The nanobody covers a surface of helices and neighbouring loops on an ArsR-family transcriptional regulator from Actinomycetes, where exposed nonpolar side chains lie beside several acidic ones. The structures and outcomes described here are all computed, and none has been measured.

Target sequence: MVEARFDAVIHAPLRLRICGLLRPVDGLDFALLRDSLEVSDATLSKHVKTLTAAGYVTSRKAASTERSDGRRIMWLSLTGPGRLAFDGHVRALREIVGTGS

Starting nanobody sequence: QVQLQESGGGLVQAGGSLRLSCAASGNDVRILNMGWYRQAPGKERELVAGITIFGSTKYADSVKGRFTISRDNAKNTVYLQMNSLKPEDTAVYYCAVEAARRLSSSGRYTYWGQGTQVTVSS

This is the structural model for those sequences.
């Protein structure tokens, strides 16, 4: 059980969605995340940098055989601390809205 | 792998309505974005409508105001309500989904349904 802990870095609307999309999977490519959030490359990159600086997200470049243009993909994942911070933030939100335990 | 089950196509008179459905299922995947494409004989496949996991929609200009895309995230099902149908809407309609694997770091996957025929008679 994670302790409830409101996290202002995660609470920004876009960063909350970024963490929510990353939480149940080992990672997502940057383009899929961008398309799902409907934001520009520059906007997504800015928020990913903020999460990375907080120690919550990590990235790596990888080759993808699915791309016909041979471009490398940027693969994004929550770190261990990122998963814990997100879970604590979700619990804090539940307590704020009166559904927490 | 993702399995797609499409339904709701058929023959309808101009001005009529049809509702397409596509249920997505699969092991070890998260369904993110869903949509409908169509292909008429002799033409390239084109996007009709798309919807993100957060509910944001987009439409081809030719169907705006007549077609409505929606989804039920609990059922991983996407719907296309097609109203005021015209003969030029006649095509094979394909469900498409983008998914991420829950247990793998490989990239995204796009999956396509088998297609369902929509025929609009004048």
């Amino acid at each position: 059980m994670v302790e409830a802990r409101f996290d202002a870095v995660i609470h920004a609307p876009l960063r909350l969605r970024i963490c929510g999309l990353l939480r149940p999977v080992d990672g997502l490519d940057f383009a899929l995340l961008r398309d799902s959030l409907e934001v520009s490359d520059a906007t997504l990159s800015k928020h990913v940098k903020t999460l990375t600086a907080a120690g919550y997200v990590t990235s790596r470049k990888a080759a993808s055989t699915e791309r016909s243009d041979g471009r490398r993909i940027m693969w994004l994942s929550l770190t261990g601390p990122g998963r814990l911070a997100f879970d604590g933030h979700v619990r804090a939100l539940r307590e704020i809205v009166g559904t927490g335990s | 792998q993702v399995q797609l089950q499409e339904s709701g196509g058929g023959l309808v008179q101009a001005g009529g309505s049809l509702r397409l459905s596509c249920a997505a299922s699969g092991n070890d995947v998260r369904i993110l974005n869903m949509g409908w494409y169509r292909q008429a004989p002799g033409k390239e496949r084109e996007l009709v409508a798309g919807i993100t996991i957060f509910g944001s929609t987009k439409y081809a200009d030719s169907v705006k105001g007549r077609f409505t895309i929606s989804r039920d995230n609990a059922k991983n099902t996407v719907y296309l309500q097609m109203n005021s149908l015209k003969p030029e809407d006649t095509a094979v309609y394909y469900c498409a989904v983008e998914a991420a694997r829950r247990l793998s770091s490989s990239g995204r996957y796009t999956y396509w349904g088998q297609g369902t025929q929509v025929t609009v008679s004048s």

Numbering runs sequentially along each chain, not by an antibody scheme. Each step makes substitutions in the template, the best nanobody so far, and is compared with it.

The first step changes arginine 30 to phenylalanine in CDR1. The arginine lies against target Leu21, Pro24 and Val25 and hydrogen-bonds to the backbone of Gly20 and Leu21. Predicted affinity rises, and this becomes the template. The ring keeps the packing without those hydrogen bonds, and binder Arg102 gains a backbone hydrogen bond with target Asp26. This nonpolar patch probably prefers an uncharged partner.

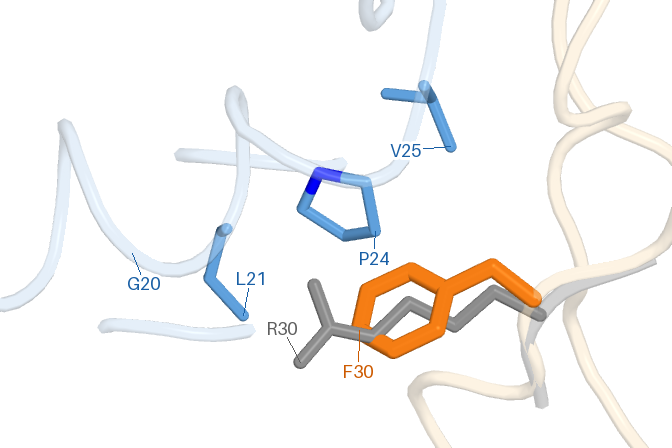
Arginine 30 to phenylalanine near target Gly20, Leu21, Pro24 and Val25, with the old side chain gray, the new one orange and target residues blue. Only one of the repeated predictions is pictured each time, with dashes for its possible hydrogen bonds; the text follows the consensus of the predictions, so the two can differ.

Next come phenylalanine 54 to methionine (CDR2) and arginine 108 to glutamate (CDR3). Phe54 rests on target Arg17, Leu21 and Leu37, while Arg108 touches target Leu32 and forms a salt bridge with Asp35. The design ranks worse. Methionine reaches only Arg17, and glutamate finds no stable partner on this acidic surface. Either loss could be responsible.

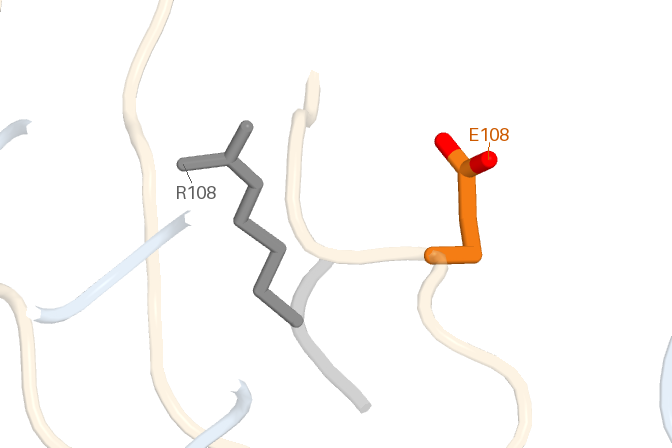
Arginine 108 to glutamate, with the old binder overlaid on the new pose and no target residue close enough to draw.

Changing only arginine 108 to tyrosine tests the same contacts with target Leu32 and Asp35. Predicted binding is much weaker. Tyrosine lies against Asp29 and Leu32, and binder Ser105 loses a hydrogen bond to target Arg60. Packing apparently cannot replace the positive charge.

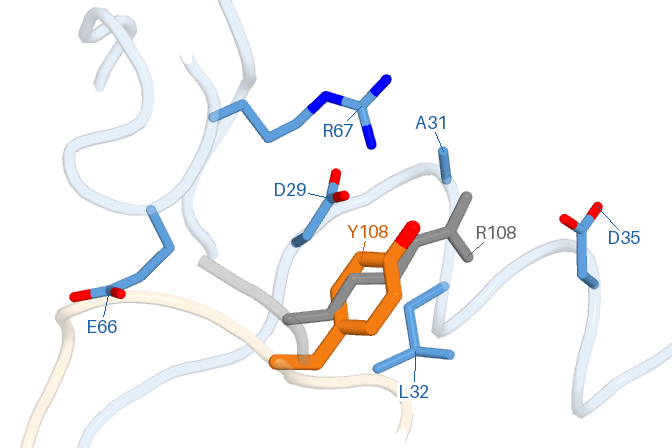
Arginine 108 to tyrosine among target Asp29, Leu32, Asp35 and Glu66.

Phenylalanine 30 to isoleucine and phenylalanine 54 to glutamine together replace the rings on target Leu21 and its neighbours. Predicted affinity falls sharply. The binder has no reliable modelled position, so neither substitution can be blamed individually.

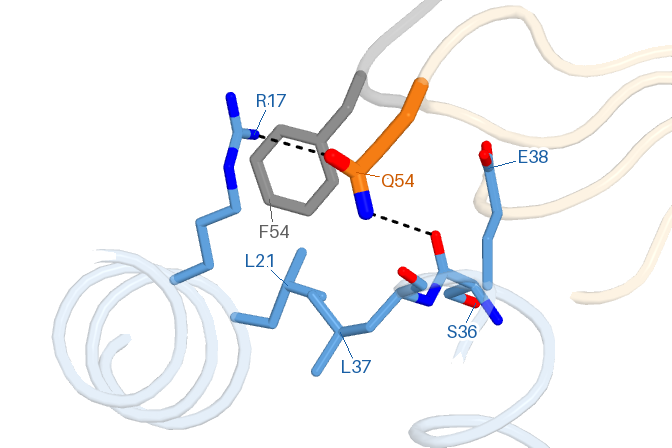
Phenylalanine 54 to glutamine near target Arg17, Leu21 and Leu37.

Phenylalanine 54 to leucine, at the Arg17, Leu21 and Leu37 patch of the target, is paired with threonine 110 to phenylalanine in CDR3, where the threonine grazes target Glu66. The predicted effect is negative. Leu54 no longer reaches Leu21, and Phe110 makes no lasting contact that might compensate.

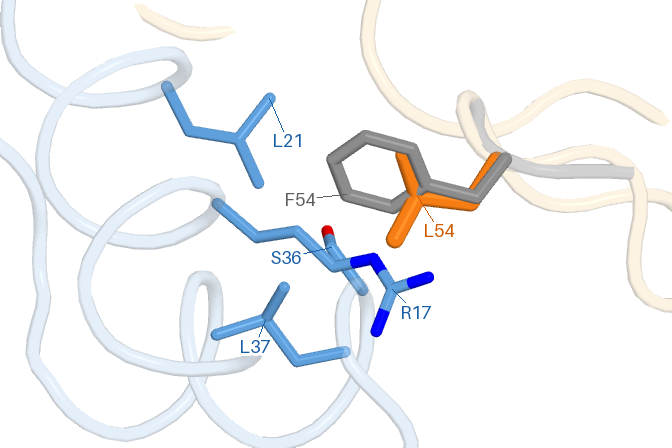
Phenylalanine 54 to leucine near target Arg17, Leu21 and Leu37.

The following step changes glutamate 98 to methionine and leucine 103 to tyrosine in CDR3. Glu98 sits against target Leu32, and Leu103 brushes Asp26. The design ranks better and becomes the template. Met98 spans target Leu32, Asp35 and Ser36, while Tyr103 stays marginal. The binder shifts: its Asn33 now hydrogen-bonds to the backbone of Ser36, Lys58 pairs with Glu38 as Ser56 lets go, and Arg108 moves to Glu66. Removing a negative charge near Asp35 plausibly helps, although neither substitution is tested alone.

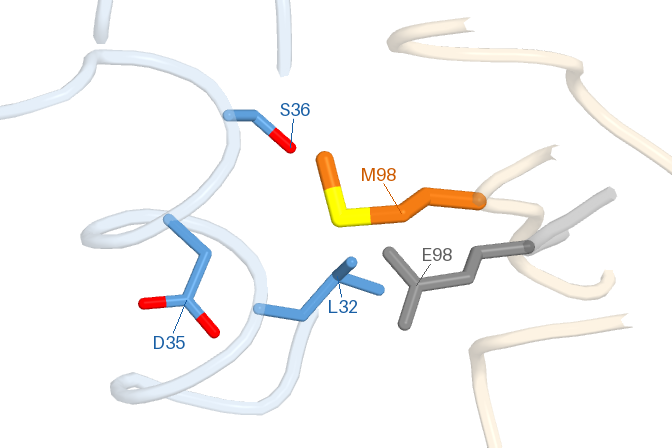
Glutamate 98 to methionine beside target Leu32, Asp35 and Ser36.

Isoleucine 53 to leucine (CDR2) accompanies tyrosine 103 to methionine. The isoleucine presses on target Leu21, and the tyrosine skims Asp26. Predicted binding is weaker. Leu53 hardly reaches Leu21, Met103 remains peripheral, and binder Phe30 loses target Val25. Side-chain shape may matter here as much as greasiness.

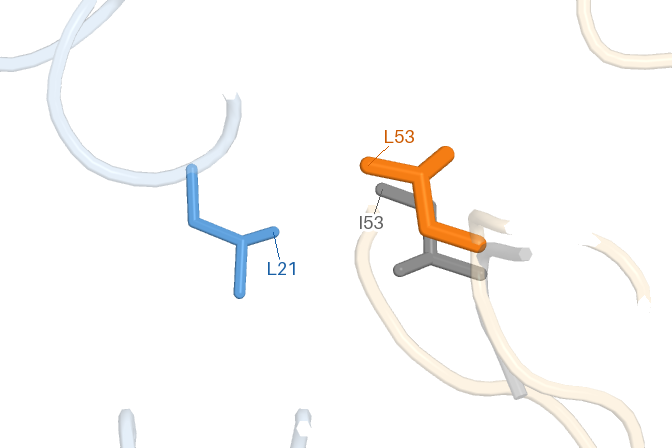
Isoleucine 53 to leucine beside target Leu21.

Alanine 100 to methionine alters a CDR3 residue in light contact with target Leu28 and Leu32. The design ranks far worse. No dependable binding pose emerges, perhaps because there is no room for a long side chain.

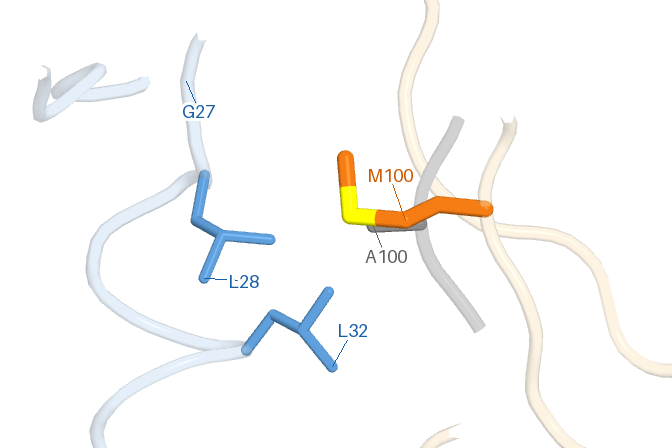
Alanine 100 to methionine near target Gly27, Leu28 and Leu32.

Arginine 102 to lysine and serine 104 to glycine follow, both in CDR3. Arg102 touches target Val25 and bonds backbone to backbone with Asp26, while Ser104 grazes Asp26 and Trp75. Predicted affinity is essentially unchanged, and the template stays. Lys102 loses Val25 but keeps the backbone bond, and the Gly104 backbone adds a hydrogen bond to Asp26, so the changes may cancel.

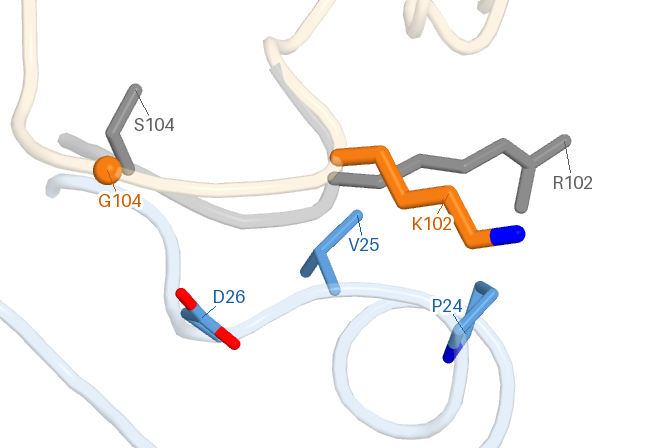
Arginine 102 to lysine and serine 104 to glycine near target Pro24, Val25 and Asp26.

Leucine 32 to phenylalanine (CDR1) is combined with tyrosine 103 to proline. The binder's Leu32 meets the target's own Leu32, and Tyr103 lies at the edge of target Asp26. The predicted effect is strongly negative. Phe32 instead contacts target Leu21, Val25 and Leu28, while binder Phe30 loses Val25 and the hydrogen bonds from Asn33 and Arg102 disappear. The ring may crowd its neighbours, or proline may distort CDR3.

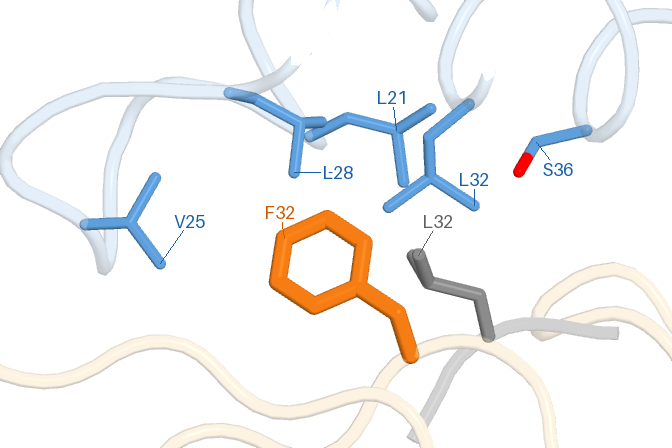
Leucine 32 to phenylalanine among target Leu21, Val25, Leu28 and Leu32.

Serine 105 to aspartate and glycine 107 to aspartate add charge to CDR3. Ser105 rests on target Trp75, and Gly107 lightly touches Asp29 and Ser64 through Glu66. The design ranks about the same and is not kept. Asp105 forms a salt bridge with target Arg60, and Asp107 hydrogen-bonds to Ser64, Thr65 and the Glu66 backbone. Repulsion from nearby Asp29 and Glu66 may offset these gains.

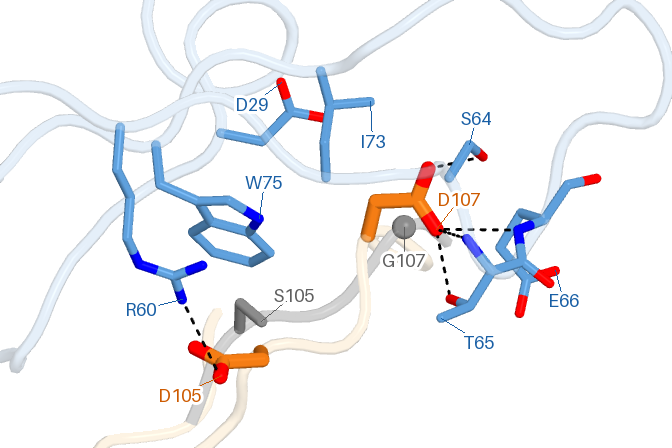
Serine 105 to aspartate and glycine 107 to aspartate near target Asp29, Arg60, Ser64, Thr65 and Glu66.

Asparagine 33 to tyrosine (CDR1) comes with phenylalanine 54 to tyrosine. Asn33 bonds to the backbone of target Ser36, and Phe54 covers Arg17, Leu21 and Leu37. Predicted affinity drops steeply. Tyr54 keeps that packing and adds a hydrogen bond to the Arg17 backbone, but Tyr33 has no stable contact and the binder shifts. Position 33 is the likelier cause, though this is not isolated.

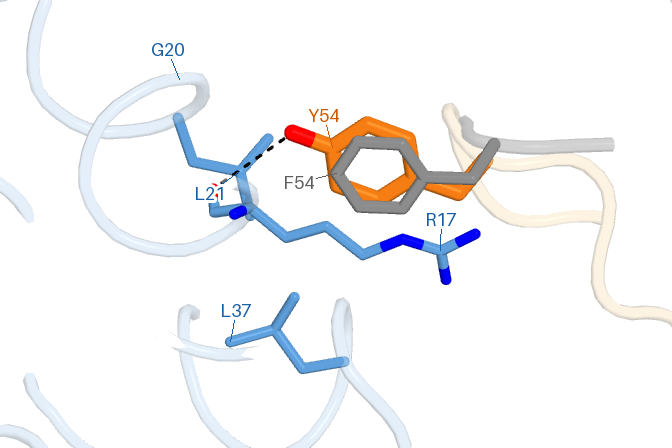
Phenylalanine 54 to tyrosine near target Arg17, Gly20, Leu21 and Leu37.

Arginine 102 to alanine and arginine 108 to asparagine replace side chains that meet target Val25 and form a salt bridge with Glu66, respectively. Predicted binding is far weaker. Ala102 only brushes Asp26, Asn108 settles on target Leu32, and binder Lys58 parts from Glu38. Losing positive charge against an acidic surface probably contributes.

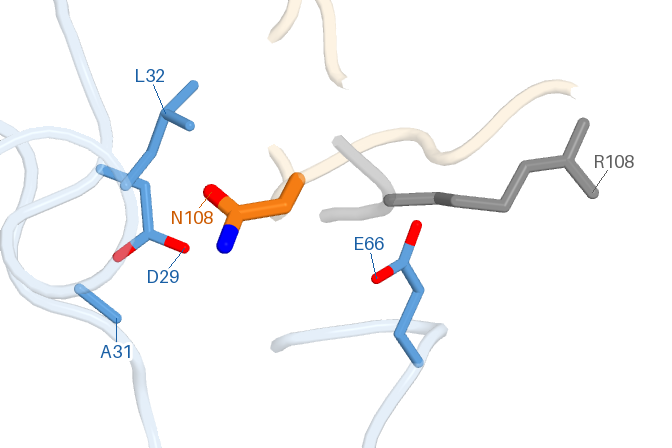
Arginine 108 to asparagine near target Asp29, Ala31, Leu32 and Glu66.

Phenylalanine 54 to leucine now returns alone, at target Arg17, Leu21 and Leu37. It ranks far worse. Leucine again misses Leu21, and the binder shifts, breaking the salt bridge from its Lys58 to Glu38. The broad ring seems necessary to span this patch.

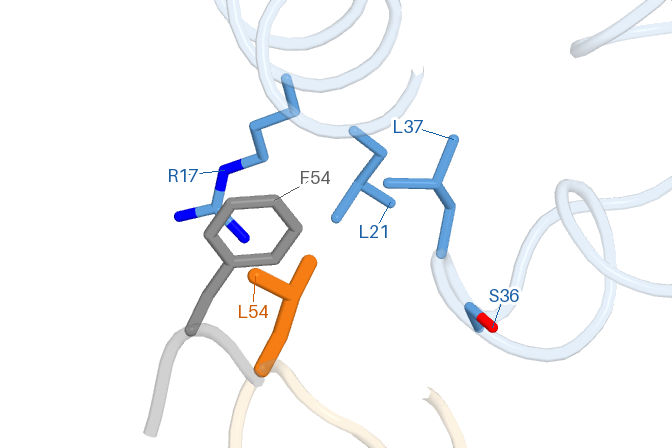
Phenylalanine 54 to leucine beside target Arg17, Leu21, Ser36 and Leu37.

Tyrosine 109 to lysine replaces a CDR3 ring that lies on target Ala31 and Leu32 and hydrogen-bonds to Asp35. Predicted affinity falls greatly. Lysine holds no steady contact, and binder Arg108 leaves Glu66 for target Leu32. Positive charge apparently cannot stand in for the ring and its hydroxyl.

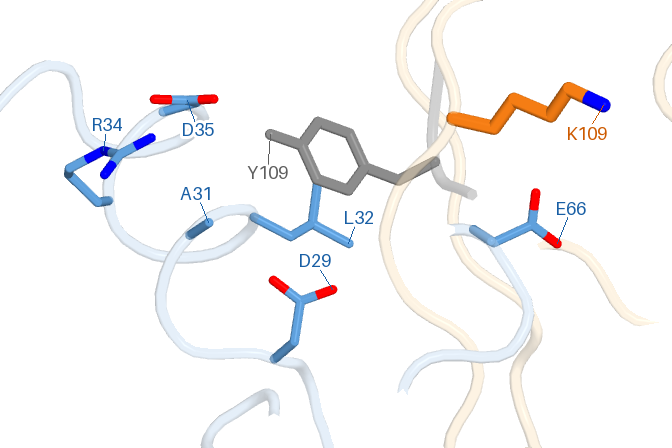
Tyrosine 109 to lysine near target Ala31, Leu32 and Asp35.

Arginine 108 to methionine changes the residue paired with target Glu66. The predicted effect is large and negative. Methionine turns to target Leu32, which binder Tyr109 stops touching. As with Tyr108, a neutral side chain seems a poor replacement among these acidic residues.

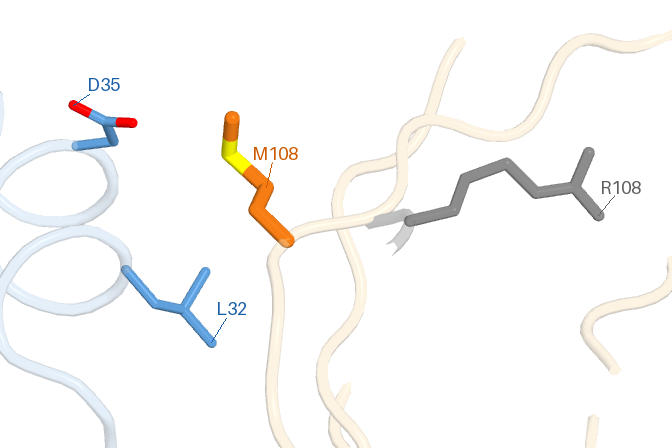
Arginine 108 to methionine near target Leu32 and Asp35, with the old binder overlaid on the new pose.

Glycine 107 to proline and arginine 108 to serine alter the segment that skims target Asp29, Ser64 and Thr65 and pairs with Glu66. The design ranks worse. Pro107 makes no lasting contact, while Ser108 hydrogen-bonds to Asp29 and touches target Leu32. The salt bridges to Glu66 and Glu38 are lost, consistent with a need for the arginine, although proline may also contribute.

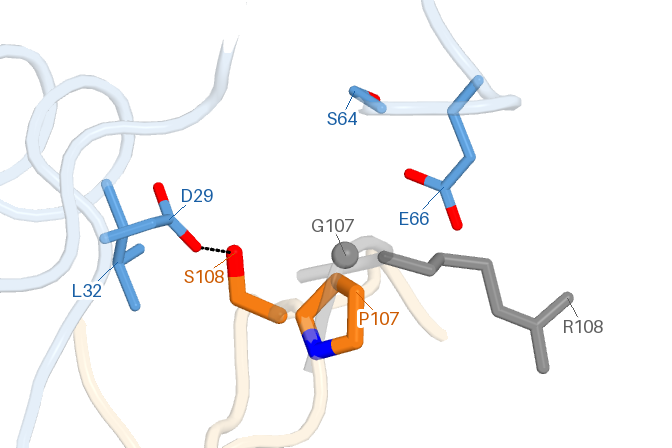
Glycine 107 to proline and arginine 108 to serine near target Asp29, Leu32, Ser64 and Glu66.

Methionine 98 to leucine is joined by arginine 102 to lysine. Met98 contacts target Leu32, Asp35 and Ser36, and Arg102 contacts Val25 and Asp26. Predicted binding is stronger, making this the template. Leu98 keeps Leu32 and Asp35, Lys102 preserves the arginine's contacts, and binder Ser105 and Gly107 gain hydrogen bonds to target Asp29. CDR3 may be better seated, but the credit cannot be divided.

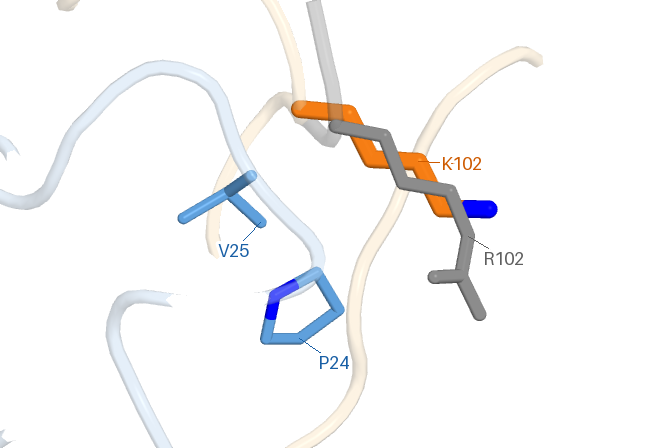
Arginine 102 to lysine beside target Pro24 and Val25.

Phenylalanine 30 to valine is tried with arginine 101 to lysine (CDR3). Phe30 covers target Leu21, Pro24 and Val25, and Arg101 grazes Gly27. The predicted effect is neutral, and the template stands. Val30 retains only Val25, and Lys101 stays peripheral. The contacts do not explain why losing this packing costs so little.

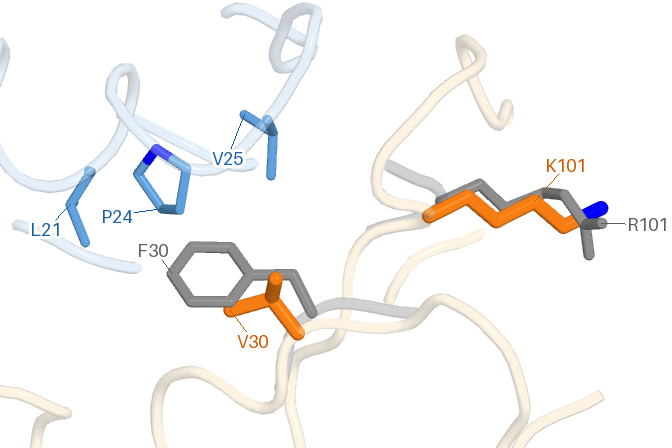
Phenylalanine 30 to valine and arginine 101 to lysine near target Leu21, Pro24 and Val25.

The best design carries Phe30, Leu98, Lys102 and Tyr103. It ranks far better than the start, and its interface is predicted with confidence.

Final sequence: QVQLQESGGGLVQAGGSLRLSCAASGNDVFILNMGWYRQAPGKERELVAGITIFGSTKYADSVKGRFTISRDNAKNTVYLQMNSLKPEDTAVYYCAVLAARKYSSSGRYTYWGQGTQVTVSS

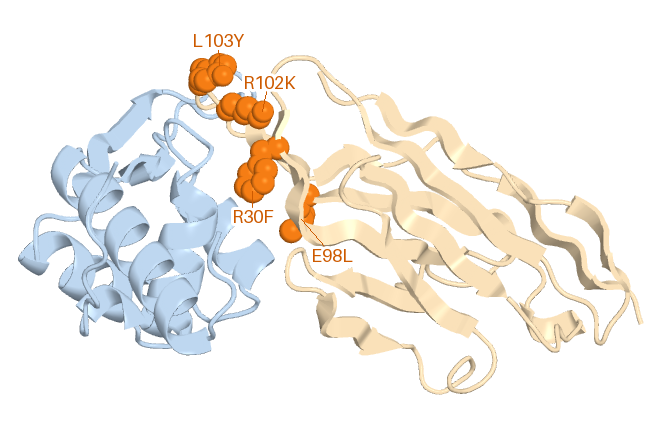
The final complex, with the target pale blue, the binder pale orange and side chains that differ from the start as orange spheres.

The predictions favor nonpolar cover for the target's Leu21 region, supplied by the Phe54 ring, Ile53 and a hydrophobic residue at binder position 30, which need not be aromatic. Along the helix bearing target Leu32, Asp35 and Ser36, they favor leucine at binder positions 32 and 98, Asn33 for hydrogen bonding, and Tyr109 for both packing and a hydrogen bond. Around this core, binder Arg108 faces Glu66, Lys58 pairs with Glu38, and position 102 accepts lysine or arginine while its backbone bonds to Asp26. They disfavor bulk at position 100, a smaller side chain at 54, lysine at 109 and loss of the arginine at 108. Extra polar contacts bring no predicted gain when they also place negative charge beside the target's acidic loops.